# Fitting an antibody to a UPF0033 domain

How can an antibody cover a surface where oily side chains lie among charged groups and exposed backbone? Burying hydrocarbon is favorable, but polar atoms stripped of water need new partners. That is the problem posed by a UPF0033 domain-containing protein from unclassified Candidatus Rokubacteria.

Target: MPLGTDRKIDCLGLFCPVPILRVRDAMRQMQPGQVLEMISDDPASPADMQGWAARSGHELLEIDRTGAAFRFVVRKSR

Starting antibody Fv: VH: QVQLTESGPGLVAPSQSLSITCTVSGFSLTSYYVHWVRQPPGKGLEWLVVIYYNGSTRYNSALKSRLSISKDNSKSQVFLKMNSLQTDDTAMYYCARISYDDYWGQGTTLTVSS VL: DIELTQSPATLSVTPGDSVSLSCRASQSVFGFLHWYQQKSHESPRLLIKYATELMSGIPSRFSGSGSGTDFTLSINSVETEDFGMYFCQQAYKFPLTFGGGTKLEIK

Co-folded model of the target and the binder:
Amino acid sequence: MPLGTDRKIDCLGLFCPVPILRVRDAMRQMQPGQVLEMISDDPASPADMQGWAARSGHELLEIDRTGAAFRFVVRKSR
Amino acid sequence: QVQLTESGPGLVAPSQSLSITCTVSGFSLTSYYVHWVRQPPGKGLEWLVVIYYNGSTRYNSALKSRLSISKDNSKSQVFLKMNSLQTDDTAMYYCARISYDDYWGQGTTLTVSS
Amino acid sequence: DIELTQSPATLSVTPGDSVSLSCRASQSVFGFLHWYQQKSHESPRLLIKYATELMSGIPSRFSGSGSGTDFTLSINSVETEDFGMYFCQQAYKFPLTFGGGTKLEIK
Repeated sequence: MPLGTDRKIDCLGLFCPVPILRVRDAMRQMQPGQVLEMISDDPASPADMQGWAARSGHELLEIDRTGAAFRFVVRKSR
Repeated sequence: QVQLTESGPGLVAPSQSLSITCTVSGFSLTSYYVHWVRQPPGKGLEWLVVIYYNGSTRYNSALKSRLSISKDNSKSQVFLKMNSLQTDDTAMYYCARISYDDYWGQGTTLTVSS
Repeated sequence: DIELTQSPATLSVTPGDSVSLSCRASQSVFGFLHWYQQKSHESPRLLIKYATELMSGIPSRFSGSGSGTDFTLSINSVETEDFGMYFCQQAYKFPLTFGGGTKLEIK
């Protein structure tokens, strides 16, 4: 189920760490409280996103699976 | 110190199957990805497959129907299997830690010839 | 698949010359391009990661530039140990792919 999102990025087919770096770059252009959605099918992405969210302090709100893909929803904290 | 060493059959007939083992030391397979890359004689490099630290895999789609990769974390071994060999599968086969790292095995030569 | 086209195929030079090796991607790989050196009978060696980042232990005469689709490896004042093959590799999208290589040889 999608939350209302302010930015969506499609990372299907991308090799690690590309999806995480695109999330980081998109977040730098967003305001606190805004929400980003990212889609990836790299098996490394769930662990990478969890680690990145913990280190950056942003809120990883959702990780959903759809077939071979993962959908991530992250809120910018500051 | 990080080390990867490939071992394989050397010579195989067409239509047979290949099994190559990568034995690693100096790191745990539960913490690092391992890639396989091949190089035909006098030619460039072709990426084959990666096995992630959690056991997930991604294959070169051109070869996916013939490749399988697995590992045994406790033995520090990664296994590459390839079916239906043809003469153009003749190459040096490397296992490697690449992307974030630069550790390659010395390679093992496979010759596919009748 | 992202094709990487390297040119020239062969570059014949005298030690002390400065050279540039080209790698062109069939679609943008942004900055996710690596450069390898491979000497005869050896495994590849990573020189530059992410287009511009020189690996530890690699001489400063090597440098990388470019982004998107056009990338350059530069060697300022080639030394005799630099002769060999050079490959670019994209690490942006599956499948990972390598260029066909440029042979750097003594004139």

All structures and effects on binding here are computed predictions, not measurements. Numbering is sequential along each chain. Antibody residues are marked VH or VL, and unmarked residues belong to the target.

## The VH loops and their VL neighbors

Q: Is the VH tyrosine 52 to aspartate mutant worth synthesizing for tighter binding?

A: No, it is predicted to bind worse than the starting design. VH Tyr52, in CDR-H2, hydrogen-bonds to Asp42 and lies against Asp42, Pro43 and Ala44. The mutant has no reliable modelled pose; plausibly, aspartate gives up the ring's packing and repels Asp42.

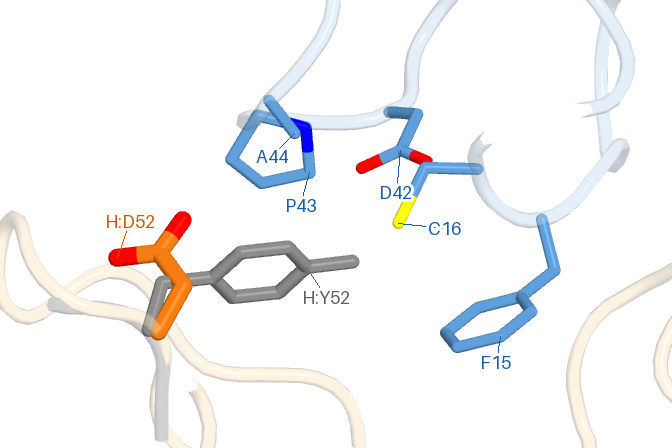
VH tyrosine 52 (gray) to aspartate (orange), laid onto the earlier pose, with target Asp42, Pro43 and Ala44 (blue). In every panel, a dashed line is a polar contact in that particular model; the text goes by what most predictions agree on, which may be fewer bonds.

Q: Does combining VH histidine 35 to valine, VH tyrosine 52 to methionine and VL tyrosine 92 to aspartate outperform the starting design?

A: No, it is predicted to underperform. Besides VH Tyr52, it replaces VH His35, which touches Phe15, and VL Tyr92, which covers Leu14 and Val18. Its placement is uncertain, and no single mutation can be blamed.

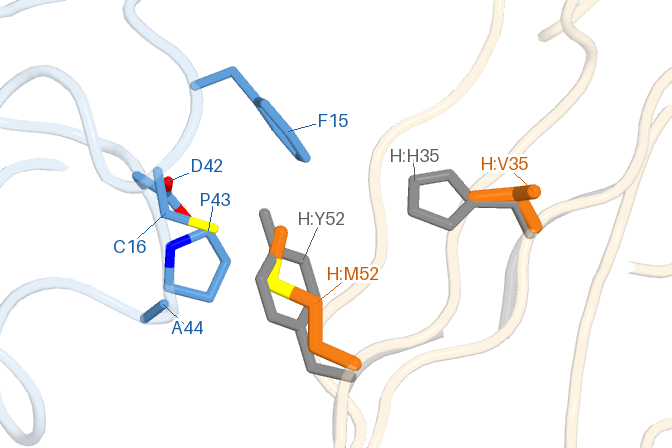
VH tyrosine 52 to methionine and histidine 35 to valine, on the earlier pose near Phe15 and Asp42.

Q: Do VH tyrosine 33 to leucine, VH serine 56 to alanine and VL phenylalanine 30 to aspartate together sacrifice binding strength?

A: No, predicted strength improves greatly, making this the best design so far. In CDR-H1, VH Tyr33 touches Cys16, whereas leucine meets Phe15, a natural hydrophobic partner. VH Ala56 keeps serine's contact with Pro43. VL Asp30 just grazes Arg22, where phenylalanine has no steady contact. All three mutations carry forward, their contributions unseparated.

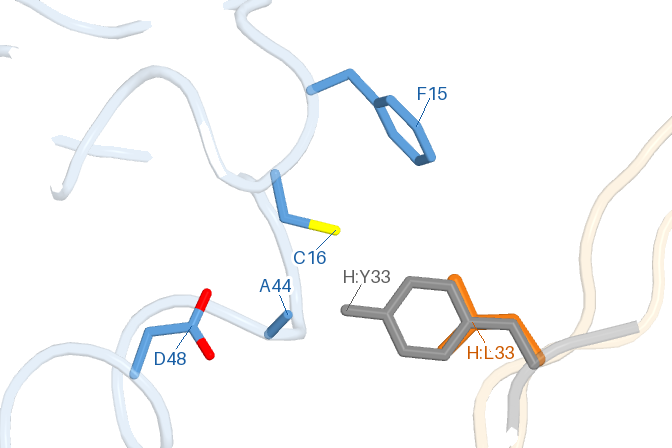
VH tyrosine 33 to leucine, with Phe15 and Cys16.

Q: Is VL leucine 96 to phenylalanine worth making for tighter binding?

A: No, it is expected to bind far worse than the best design so far. VL Leu96, in CDR-L3, rests against Phe15. The mutant cannot be placed confidently, perhaps because a rigid ring crowds the space Phe15 occupies.

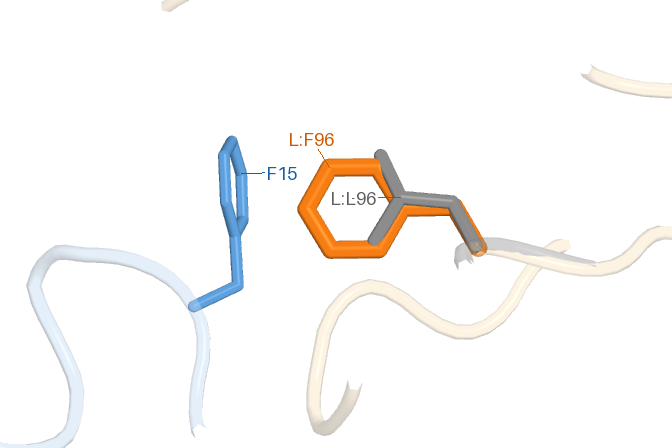
VL leucine 96 to phenylalanine, on the earlier pose beside Phe15.

Q: Does VH tyrosine 52 to arginine outperform the best design so far?

A: No, it falls far behind in the prediction, with no dependable pose. Arginine could in principle pair with Asp42, but both charges now fare poorly here. This suggests that the site prefers a neutral ring that both packs and hydrogen-bonds.

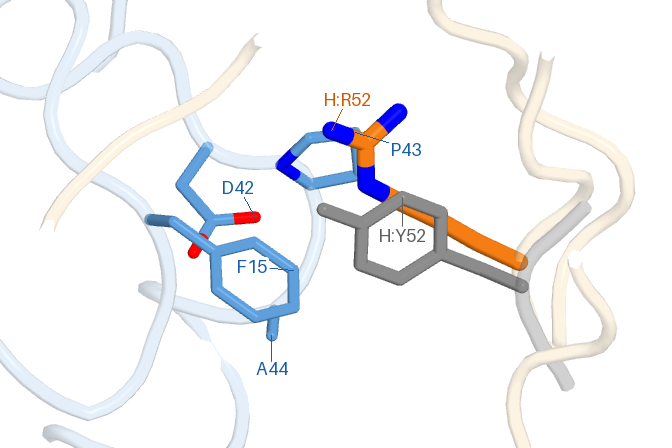
VH tyrosine 52 to arginine, on the earlier pose near Asp42, Pro43 and Ala44.

Q: Does VL phenylalanine 32 to tyrosine sacrifice binding strength?

A: Yes, the predicted loss is large. VL Phe32, in CDR-L1, covers the nonpolar Pro17, Val18 and Leu21. The mutant's pose is unresolved, but its added hydroxyl may be buried without a partner.

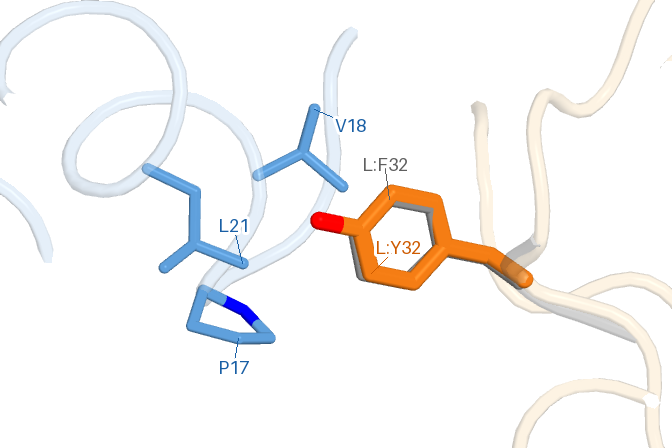
VL phenylalanine 32 to tyrosine, on the earlier pose against Pro17, Val18 and Leu21.

Q: Is VH leucine 33 to histidine worth synthesizing?

A: No, modelled binding is worse. Histidine gives up leucine's contact with Phe15 and only brushes Cys16 and Ala44, while VL Ala91 also loses Phe15. A polar ring seems a poorer wall for the pocket around that phenylalanine.

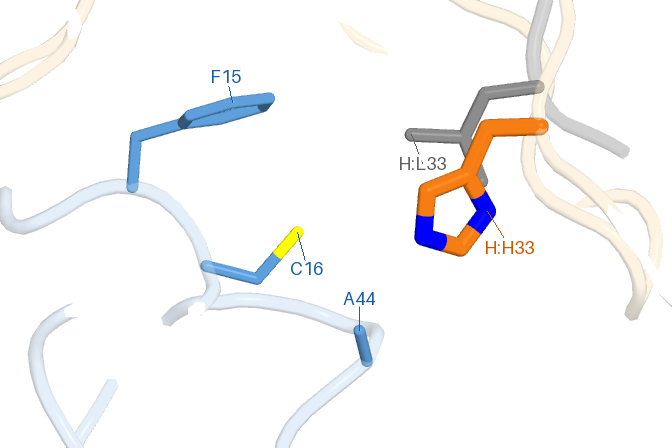
VH leucine 33 to histidine, with Phe15, Cys16 and Ala44.

## CDR-L3 and the surrounding loops

Q: Does VL lysine 93 to arginine outperform the best design so far?

A: Yes, it is predicted to bind better and is carried forward. Both side chains lie against Leu14, but arginine adds a hydrogen bond to the backbone of Leu12. Its longer reach and broad, hydrogen-donating tip probably account for the gain.

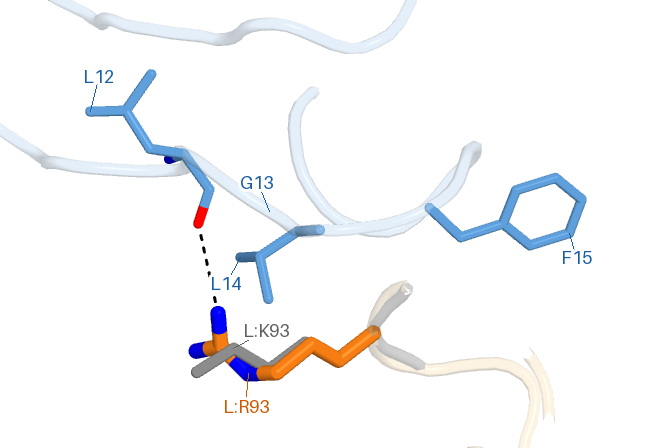
VL lysine 93 to arginine, with Leu12 and Leu14.

Q: Does VL methionine 55 to alanine cost binding strength?

A: Yes, computed strength falls. Neither residue at this CDR-L2 position steadily touches the target, so direct contacts do not explain it. VH Tyr100 does lose its contact with Pro17, suggesting that methionine may support CDR-H3 from behind.

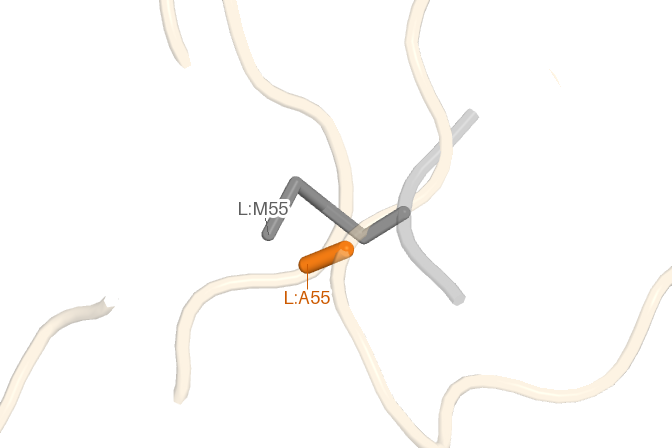
VL methionine 55 to alanine, with no target residue close enough to draw.

Q: Is a mutant with VH tyrosine 53 to tryptophan, VH tyrosine 100 to proline and VL tyrosine 92 to serine worth making?

A: No, predicted binding is far worse. Beforehand, VH Tyr53 touches Ala44 and VH Tyr100 touches Pro17. VL Tyr92 covers Leu14 and Val18, hydrogen-bonds to Arg22 and pairs backbone to backbone with Phe15. No trustworthy pose emerges, and the three effects cannot be separated.

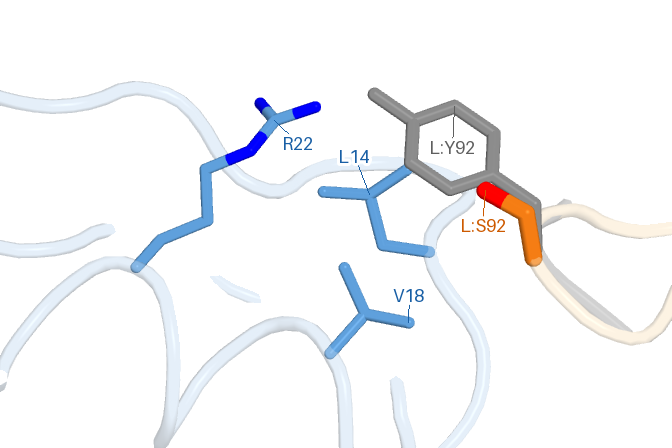
VL tyrosine 92 to serine, with Leu14, Val18 and Arg22.

Q: Does combining VH leucine 33 to glycine, VL tyrosine 92 to arginine and VL arginine 93 to lysine beat the best design so far?

A: No, it is predicted to underperform badly. Its pose is uncertain, but glycine removes a side chain from beside Phe15, VL Arg92 may repel Arg22, and lysine undoes the earlier gain at Leu12. Any of these could contribute.

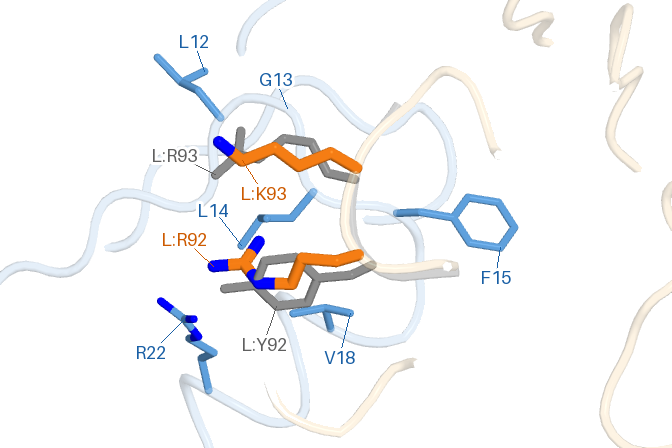
VL tyrosine 92 to arginine and arginine 93 to lysine, on the earlier pose near Leu12, Leu14 and Arg22.

## The acidic loop and the Phe15 loop

Q: Does VH arginine 58 to glutamine sacrifice binding strength?

A: Yes, predicted strength drops. Glutamine preserves this CDR-H2 position's contact with Pro43 and its hydrogen bond to the Asp41 backbone, but loses the salt bridge to Asp41. The positive charge itself therefore appears to matter.

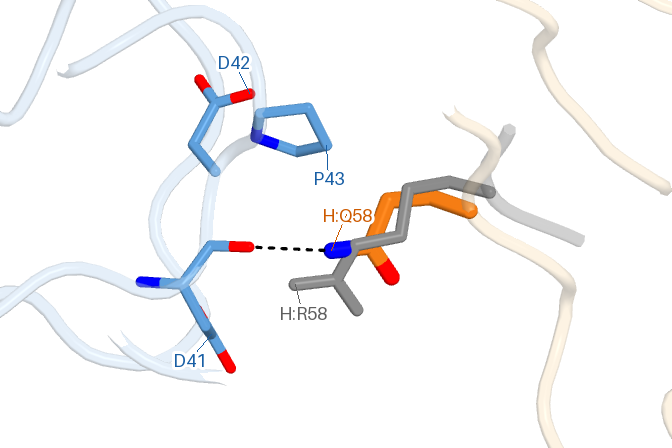
VH arginine 58 to glutamine, with Asp41 and Pro43.

Q: Is VH leucine 33 to glycine worth synthesizing on its own?

A: No, it is expected to bind far worse, and no convincing pose is found. Glycine has no side chain to set against Phe15 and may loosen the loop. Like histidine, it points to a need for nonpolar bulk that reaches Phe15.

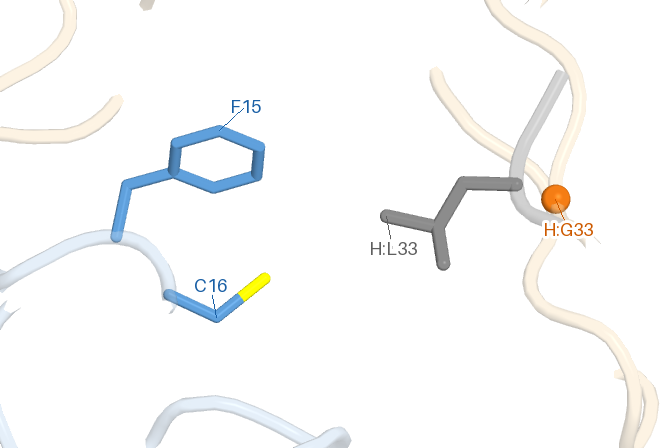
VH leucine 33 to glycine, on the earlier pose beside Phe15 and Cys16.

Q: Does VL tyrosine 92 to tryptophan outperform the best design so far?

A: No, modelled binding is much weaker, and the placement is unreliable. Being aromatic is apparently not enough: tryptophan may fit poorly over Leu14 and Val18, and it lacks a hydroxyl to offer Arg22.

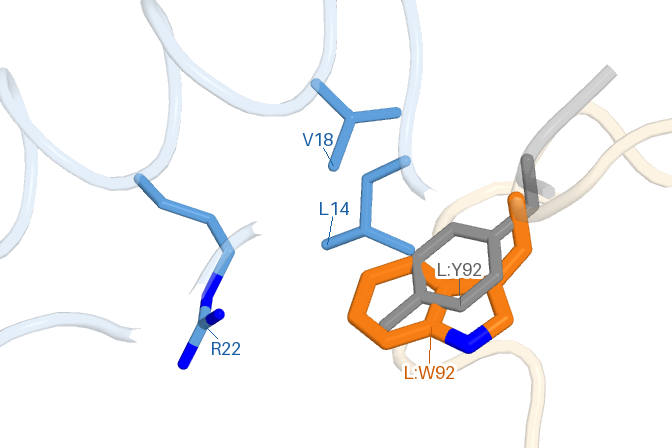
VL tyrosine 92 to tryptophan, with Leu14, Val18 and Arg22.

Q: Does VL arginine 93 to leucine give up binding strength?

A: Yes, a great deal in the prediction, which leaves the pose in doubt. Leucine might seem a good neighbor for Leu14, but its side chain is uncharged and cannot hydrogen-bond to the Leu12 backbone.

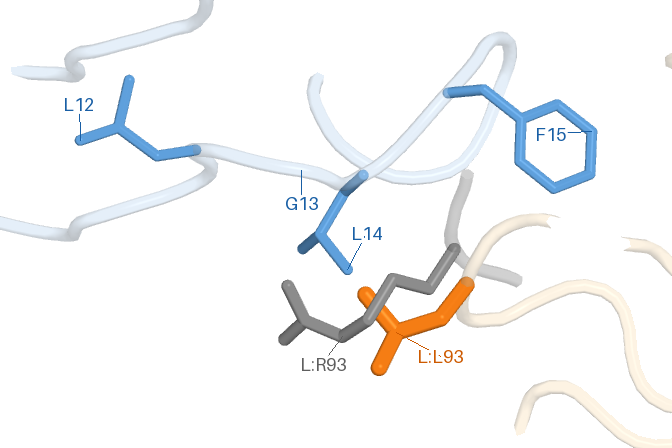
VL arginine 93 to leucine, with Leu12 and Leu14.

Q: Is VL arginine 93 to asparagine worth making for tighter binding?

A: No, computed binding is far worse, with no settled pose. Asparagine can donate hydrogen bonds but is probably too short to run along Leu14 and reach Leu12. Taken together, the variants suggest that this position prefers a long, positive side chain.

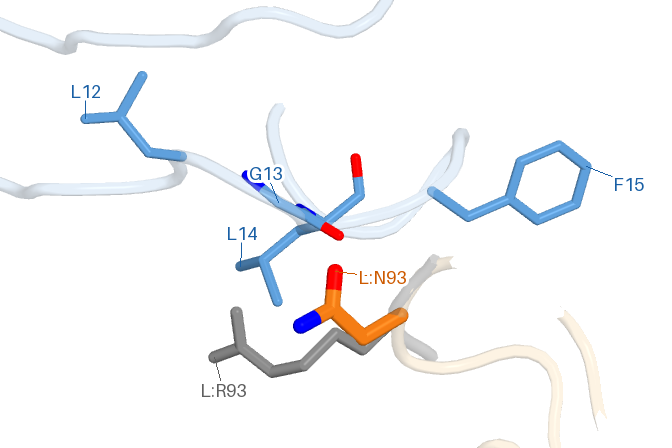
VL arginine 93 to asparagine, on the earlier pose near Leu12 and Leu14.

Q: Does combining VH tyrosine 53 to glutamine, VH arginine 58 to tyrosine and VH serine 99 to aspartate outperform the best design so far?

A: No, it is predicted to do far worse. VH Gln53 scarcely reaches Ala44, and VH Tyr58 keeps Pro43 but loses the bonds to Asp41. VH positions 99 and 33 shift from Phe15 to Cys16, while VH His35 and VL Ala91 also lose Phe15. New contacts, a hydrogen bond from VH Tyr100 to Asp48 and VL Tyr50 against Leu21, apparently cannot compensate.

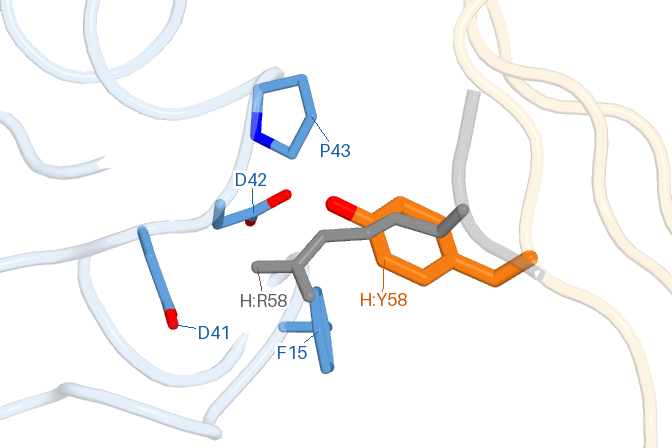
VH arginine 58 to tyrosine, with Asp41, Asp42 and Pro43.

Q: Does VH serine 99 to aspartate alone sacrifice binding strength?

A: No, predicted strength improves, and the mutation is kept. Serine and aspartate both touch Phe15 from CDR-H3, so the contacts do not explain the gain. A mutation from a losing combination can still help by itself.

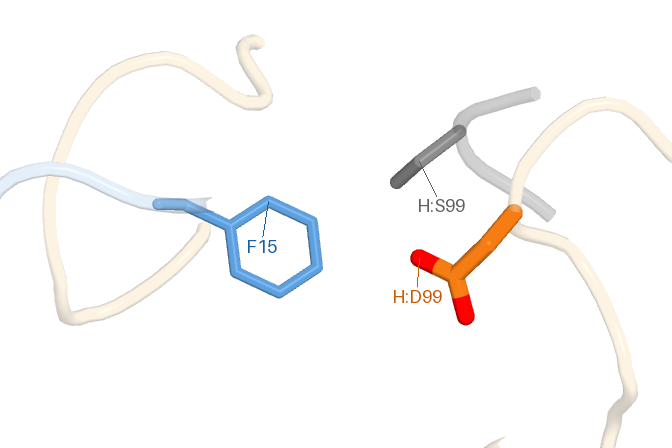
VH serine 99 to aspartate, with Phe15.

## The whole interface

The best design overall carries VH Leu33, VH Ala56, VH Asp99, VL Asp30 and VL Arg93. Its interface is modelled with confidence, and it is predicted to bind far better than the start.

Final design: VH: QVQLTESGPGLVAPSQSLSITCTVSGFSLTSYLVHWVRQPPGKGLEWLVVIYYNGATRYNSALKSRLSISKDNSKSQVFLKMNSLQTDDTAMYYCARIDYDDYWGQGTTLTVSS VL: DIELTQSPATLSVTPGDSVSLSCRASQSVDGFLHWYQQKSHESPRLLIKYATELMSGIPSRFSGSGSGTDFTLSINSVETEDFGMYFCQQAYRFPLTFGGGTKLEIK

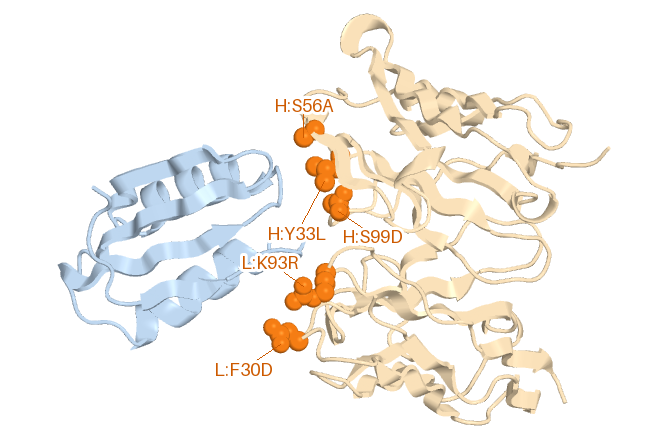
The final complex, with the target pale blue, the antibody pale orange and side chains that differ from the start as orange spheres.

The predictions favor enclosing Phe15 with VH Leu33, VH His35, VH Asp99, VL Ala91, VL Phe94 and VL Leu96. Leucine suits this pocket better than histidine or glycine at VH 33, and better than phenylalanine at VL 96. Nearby, VH Tyr100 covers Pro17, and VL 32 does better with a ring that has no hydroxyl.

Around that core, they favor side chains that both pack and make polar bonds: VH Tyr52 with Asp42, VH Arg58 with Asp41, VL Tyr92 with Arg22, and VL Arg93 with the Leu12 backbone. CDR-L3 also bonds through its own backbone to Gly13 and Phe15.

They disfavor charge at VH 52, loss of charge at VH 58, a larger ring at VL 92 and shorter, neutral residues at VL 93. They also argue against trimming VL Met55, even though it makes no steady contact with the target.